Designing a nanobody against a Gracilibacillus DUF2524 family protein

The starting design is a 124-residue nanobody whose three CDR loops rest against helices of its target, a DUF2524 family protein from Gracilibacillus.

Target sequence: MTTRESLEHLLAEGNQIIEQAEEQLQMSNRNHFHMNEDYTNAHLELEQLSEDIDRMMRSANHQQKEQLHRFQLVVREKLNDMILDEVDVTRFE

Starting design: QVQLVESGGGMVQPGGSLRLSCAASGFTFSLYRMSWVRRAPGKGPEWVSTIKTASGATSYADSVKGRFTISRDNAKNTLYLQMNSLKPEDTALYYCTARGVEWDSSGYSIEDYWGQGTQVTVSS

The two are predicted to dock like this:
């Protein structure tokens, strides 16, 4: 069962992870992308967050699912850019 | 069904301007990295410009920097290219492309969608 407290905790920790990913994406955009430890860690934390959202969604009620869906869109937006940056790095060297 | 439909092409004199649009459907537009690619007669495809999703970062080929501006409106599922100070060498078929990640239970795949193009002709 998804509780109000567990959802609030996920969103709060998730926002920190998203902010870290945004920082890494902005740094990557200013410099030619090179995968480094900080970028890789932010990517892995976002992947874990996406899995945690999916897990919580399974036991969420209607209102909680709507919140989690909106949050998942933000997470997916960052993940997609990070994945594409990694795949496309040789195209822009 | 995925669709990318370009419009706004036409004939214009050197020094003129055009605004291209690309209407998208069949995928979550806001999650896709969008680009313009052009193909001039007798040449292969040439990348023109890209706009990313999360950061909204834009990039341009050297040949168009300062003259072209890429933008997107996620609420309207539409990509734009404002082209100013057009030159004869800008004559080409301009394609809208979408590149993104589709997720499933076991992983993801990279998708690469293309429109049919809109013709831009710069001639006196």
């Amino acid at each position: 069962m998804t509780t109000r407290e567990s959802l609030e905790h996920l969103l709060a920790e998730g926002n920190q992870i998203i902010e870290q990913a945004e920082e890494q994406l902005q740094m990557s955009n200013r410099n030619h992308f090179h995968m480094n430890e900080d970028y890789t860690n932010a990517h892995l934390e976002l992947e874990q967050l996406s899995e945690d959202i999916d897990r919580m969604m399974r036991s969420a009620n209607h209102q909680q699912k709507e919140q989690l869906h909106r949050f998942q869109l933000v997470v997916r937006e960052k993940l997609n850019d990070m994945i594409l940056d990694e795949v496309d790095v040789t195209r822009f060297e | 069904q995925v669709q990318l439909v370009e419009s706004g092409g036409g004939m214009v004199q050197p020094g003129g301007s055009l605004r291209l649009s690309c209407a998208a459907s069949g995928f979550t537009f806001s999650l896709y990295r969008m680009s313009w690619v052009r193909r001039a007669p007798g040449k292969g495809p040439e990348w023109v410009s890209t706009i990313k999703t999360a950061s909204g970062a834009t990039s341009y080929a050297d040949s168009v920097k300062g003259r072209f501006t890429i933008s997107r409106d996620n609420a309207k599922n539409t990509l734009y290219l404002q082209m100013n100070s057009l030159k004869p060498e800008d004559t080409a078929l301009y394609y809208c492309t979408a590149r993104g990640v589709e997720w499933d239970s076991s992983g993801y795949s990279i998708e690469d969608y293309w429109g049919q193009g809109t013709q831009v002709t710069v001639s006196s």

Numbering runs sequentially along each chain, without an antibody scheme. The binder's CDR1 and CDR2 face the acidic target residues E77, D81, D85 and D88, while CDR3 covers the hydrophobic target residues L79, I83 and L84. Every structure and binding outcome here is computed, and none comes from an experiment. Each design adds swaps to the parent sequence, meaning the best design so far.

1. What does R33Q + K52G do to the starting design? It is predicted to bind much more weakly. In the parent sequence, binder R33 forms salt bridges with target D81, D85 and D88, while binder K52 pairs with target D85 and hydrogen-bonds to target N29. The variant has no reliable pose, plausibly because two positive charges have left an acidic surface.

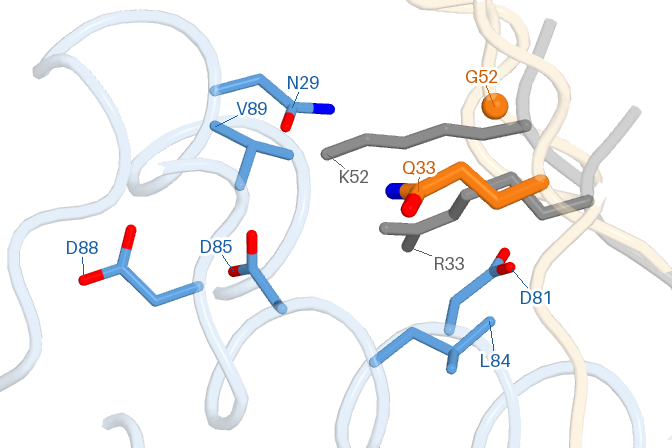
R33Q + K52G near target N29, D81, D85 and D88, with old side chains gray, new ones orange and target residues blue. These views use one predicted model apiece and draw its polar contacts as dashes; the description keeps to bonds found in a majority of the models.

2. How does R33I + V101S fare? The pair is predicted to be severely damaging. Isoleucine cannot form the arginine's salt bridges, and serine offers less hydrophobic surface where binder V101 meets target N80, I83 and L84. Either loss could explain why the variant cannot be placed with confidence.

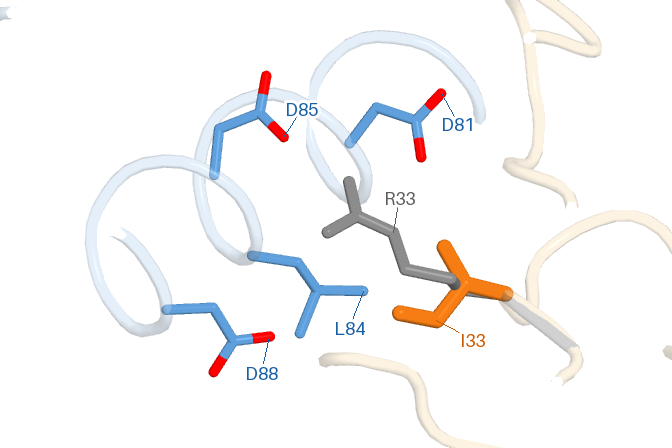
R33I laid onto the earlier pose, beside target D81, L84, D85 and D88.

3. What follows from V101D + W103L in CDR3? This design is expected to be a far weaker binder. Binder W103 normally lies against target R76, L79 and I83 and hydrogen-bonds to target N80. The new pose is uncertain, but leucine's side chain cannot make that bond, and aspartate would bring charge to a largely hydrophobic patch.

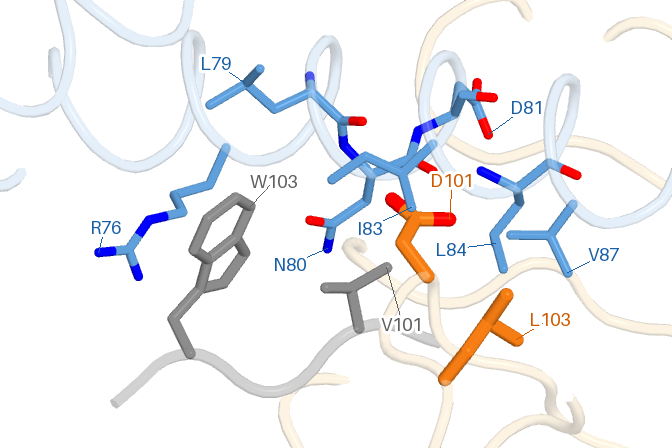
V101D + W103L laid onto the earlier pose, near target R76, L79, N80, I83 and L84.

4. What about R33K + T53D? Binding is predicted to be much weaker, with no dependable pose. Lysine keeps the charge but lacks arginine's broad hydrogen-bonding group. Aspartate may be repelled by target E77 and D81, both hydrogen-bond partners of binder T53. The two effects cannot be separated here.

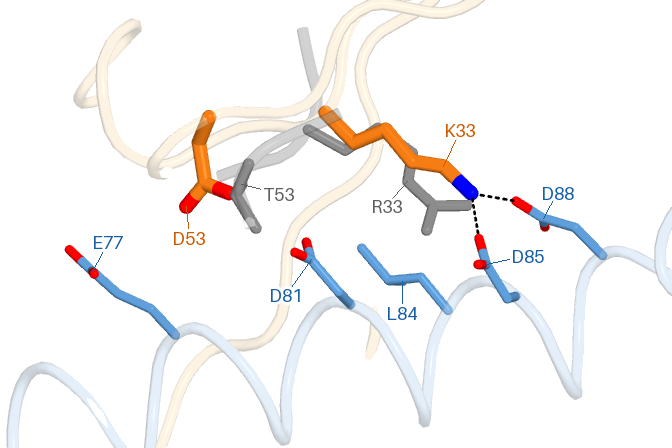
R33K + T53D near target E77, D81, D85 and D88.

5. How does A54F + R99V compare? It is predicted to bind more tightly and becomes the parent sequence. In CDR2, F54 rests on target E77 and N80, giving up alanine's backbone hydrogen bond to target D81. In CDR3, V99 trades a salt bridge with target D88 for packing against target L84 and R91, probably relieving repulsion between the two arginines. Binder framework residues V37 and W47 also gain contact with target F92 and H32, respectively.

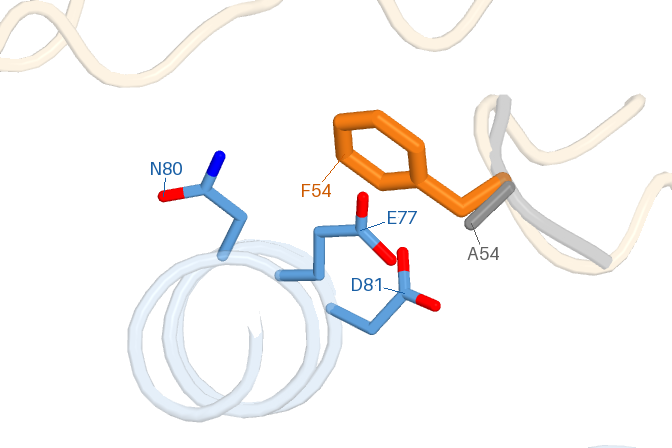
A54F near target E77, N80 and D81, with the old binder laid onto the new pose.

6. What happens when this parent sequence takes R33I + V101M? A far weaker binder is expected, and no trustworthy pose emerges. Isoleucine again removes the charge that pairs with target D81, D85 and D88. The longer methionine may also fit poorly in valine's place against target N80, I83 and L84.

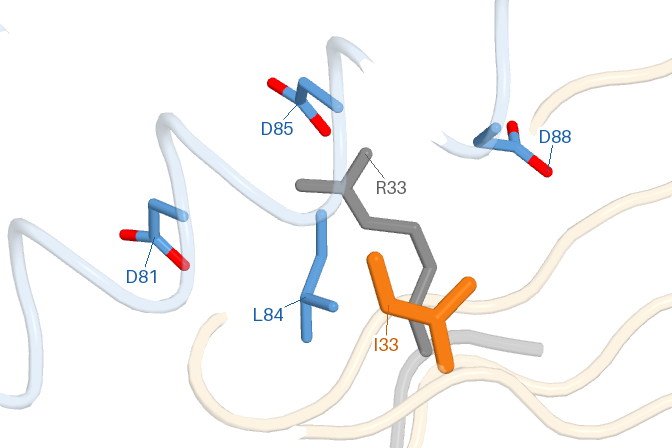
R33I beside target D81, L84, D85 and D88.

7. Where does F54A + V99I lead? The swaps are predicted to be tolerated, with binding about unchanged, and are not carried forward. Binder I99 keeps valine's contacts with target L84 and R91, while binder A54 regains its backbone bond to target D81. This design differs from the start only at position 99, suggesting that the swap there supplies much of the gain in design 5.

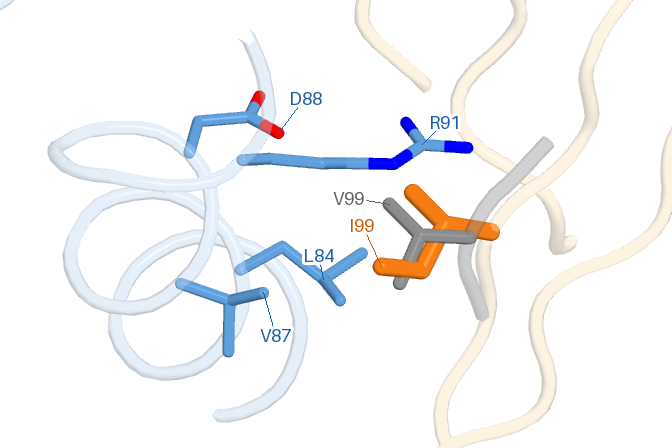
V99I among target L84, V87, D88 and R91.

8. What is the effect of F54Y + W103P? The design is predicted to bind more weakly. Binder Y54 reaches target E22, L25, E77 and K78, but binder P103 touches only target R76, losing tryptophan's hold on L79, N80 and I83. That loss seems to outweigh anything the tyrosine adds.

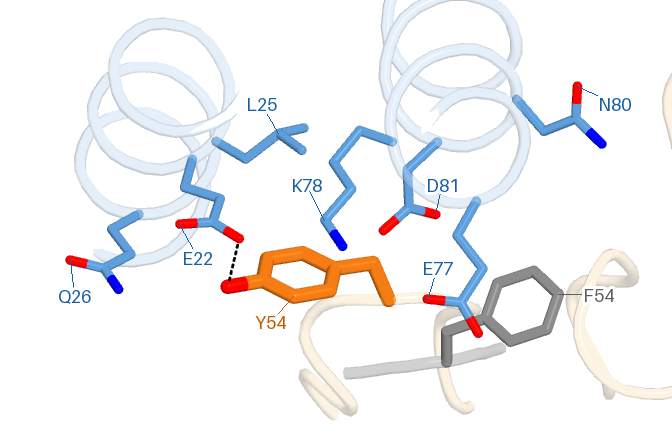
F54Y near target E22, L25, E77, K78 and D81.

9. How does F54A + V99K turn out? It is predicted to be damaging. Binder K99 touches target L84 but not R91, the pose shifts, and framework contacts with target F92 and H32 are lost. Only position 99 distinguishes this from design 7, so lysine is the likely cause, perhaps through repulsion from target R91.

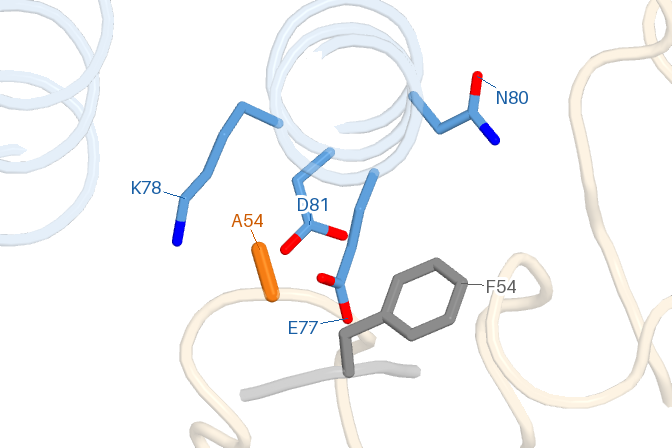
F54A near target E77, K78, N80 and D81.

10. What comes of T28I + D112E? The pair is predicted to be advantageous and joins the parent sequence. Binder position 28, in CDR1, has no consistent target contact before or after. In CDR3, E112 packs against target R91 and forms a salt bridge with it, just as aspartate does. The contacts do not explain the gain.

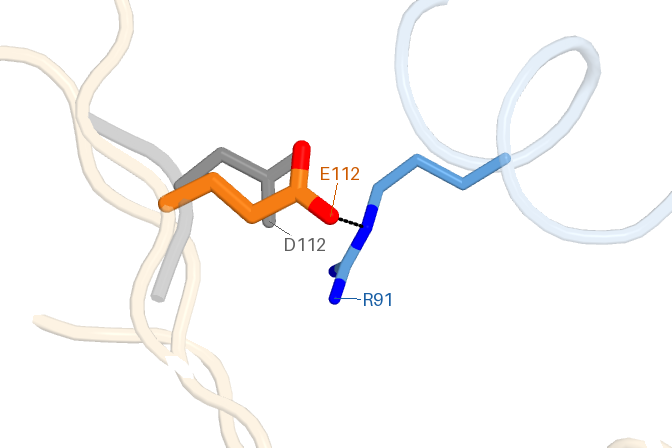
D112E beside target R91.

11. What does F54K + Y108K do? This design is expected to be a stronger binder, and both swaps are kept. Binder K54 adds a salt bridge with target E77, while K108 in CDR3 adds one with target E47 and still leans on target I83. Binder I110 also gains contact with that isoleucine as binder W103 loses it. Better charge matching probably helps, though neither lysine can be credited alone.

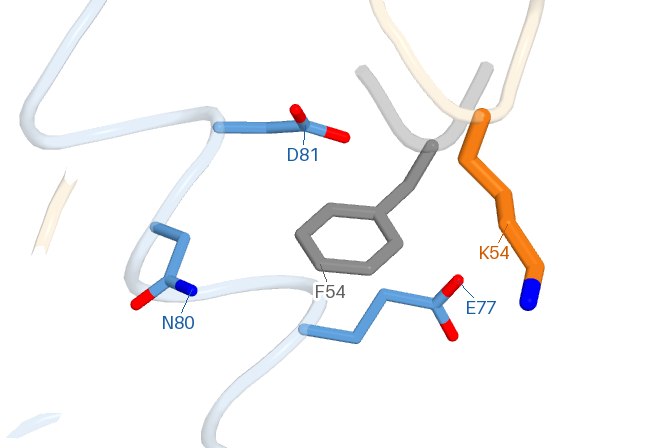
F54K near target E77, N80 and D81.

12. How does G100R + K108V fare? It is predicted to bind more weakly. Binder position 100 only grazes target L84 with either residue. Binder V108 loses the salt bridge to target E47 and most of the contact with target I83. This is the more visible explanation, although replacing glycine could also strain CDR3.

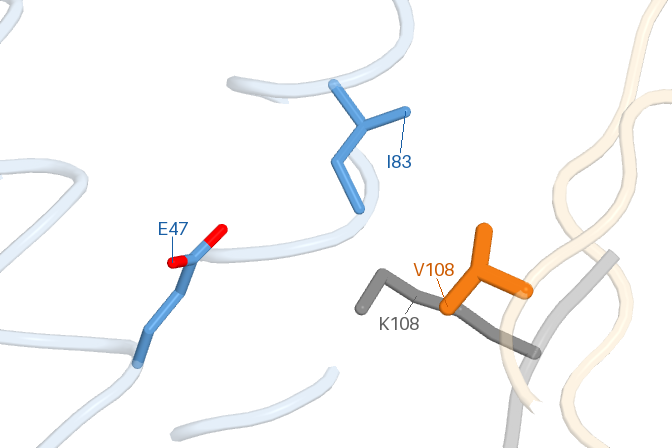
K108V near target E47 and I83.

13. What about S55R + V101I? A weaker binder is expected. Binder S55 only brushes target N29, and arginine there finds no lasting partner, while nearby binder A57 loses its contact with N29. Binder I101 keeps valine's contacts with target N80, I83 and L84. A disturbed CDR2 is possible, but the contacts leave the cause unclear.

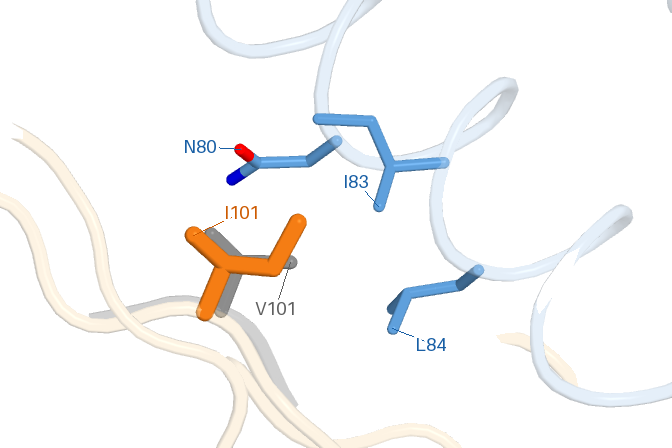
V101I against target N80, I83 and L84.

14. What results from T53N + T97S? The pair is predicted to be tolerated, binding about as well as the parent sequence, which stays in place. Binder position 53 makes only glancing contact with target D81 either way. Binder S97 loses threonine's packing against target R91 but keeps the hydrogen bond, so a hydroxyl may be enough here.

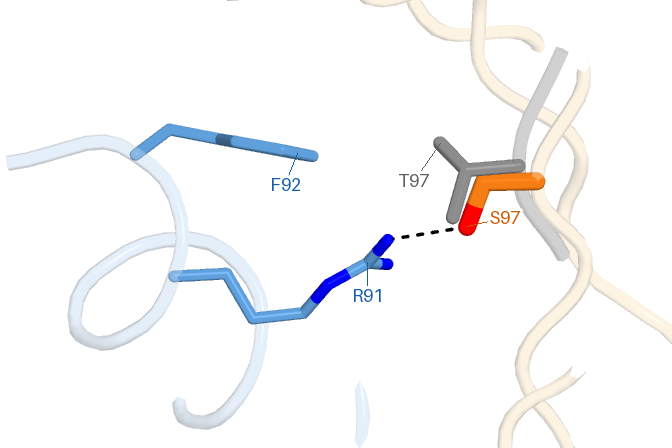
T97S near target R91 and F92.

15. How does K54A + V99Q compare? The swaps are predicted to be damaging. Alanine gives up the salt bridge to target E77, although its backbone bonds to target D81, and glutamine touches target L84 but not R91. The binder shifts, and its S35 leaves target F92. Both the lost charge and the more polar residue 99 may contribute.

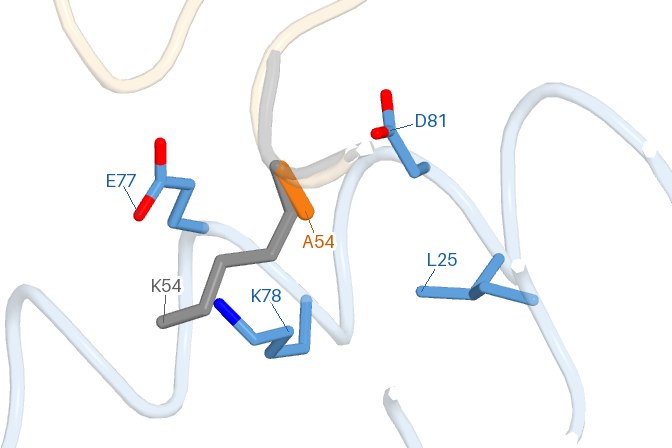
K54A near target L25, E77, K78 and D81, with the old binder laid onto the new pose.

16. What happens with S59Y + W103E? The design is predicted to bind far more weakly. The pose moves, and binder position 59 in CDR2 switches its hydrogen bond from target H32 to N29. Binder E103 keeps none of tryptophan's contacts with target R76, L79 and N80. As in designs 3 and 8, losing the large ring is a plausible cause.

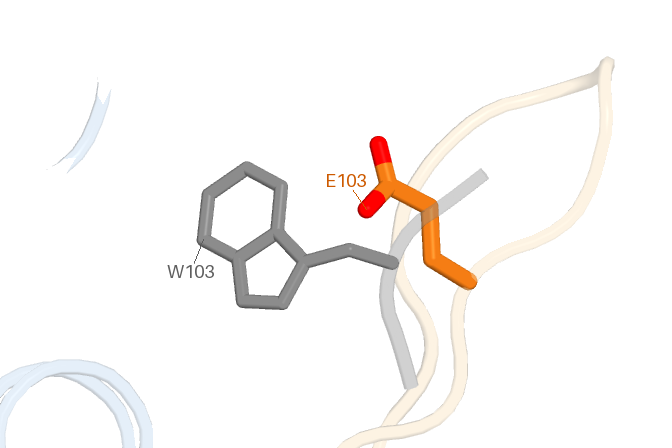
W103E, with the old binder laid onto the new pose.

17. What does K54A + E112Y bring? It is expected to be a much weaker binder. Salt bridges to target E77 and R91 both disappear, the pose shifts, and binder Y112 merely skims target V89. Design 15 shares K54A and suffers less, which suggests that the acidic side chain at binder position 112 matters.

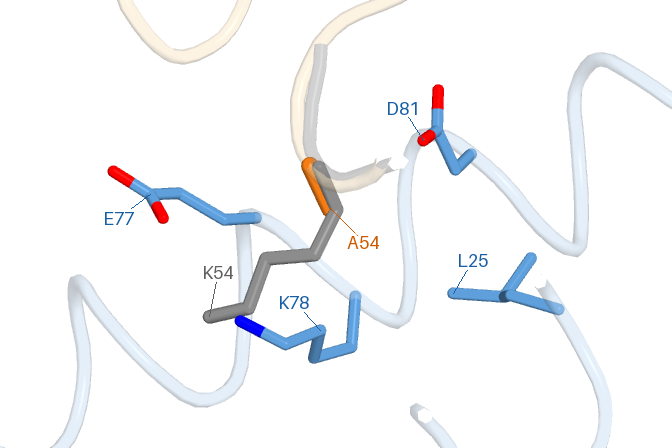
K54A beside target L25, E77, K78 and D81, with the old binder laid onto the new pose.

The best overall is design 11, which differs from the start by T28I + A54K + R99V + Y108K + D112E. It is predicted to bind far more tightly than the starting design, and its interface is modelled with confidence.

Final sequence: QVQLVESGGGMVQPGGSLRLSCAASGFIFSLYRMSWVRRAPGKGPEWVSTIKTKSGATSYADSVKGRFTISRDNAKNTLYLQMNSLKPEDTALYYCTAVGVEWDSSGKSIEEYWGQGTQVTVSS

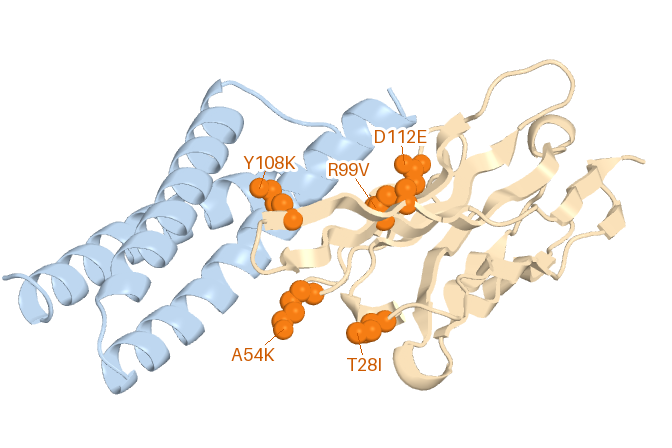
The whole final complex, with the target pale blue, the binder pale orange and side chains that differ from the start as orange spheres.

Against this target, the predictions favor matched charges around a hydrophobic center. Binder R33 and K52 cover the acidic patch of target D81, D85 and D88, and lysines at binder positions 54 and 108 reach target E77 and E47. Target R91 is best met by binder E112, a hydroxyl at position 97, and valine or isoleucine at 99. Binder V101 and W103 cover the target helix from R76 to L84, while binder framework residues V37 and W47 rest on target F92.

The predictions disfavor replacing binder R33 or W103, putting a positive or polar side chain at 99, and removing the charges at 54, 108 or 112. Designs that add an arginine without an acidic partner, at binder position 55 or 100, are also predicted to bind more weakly. Because the swaps come in pairs, most of these single-position preferences remain inferences.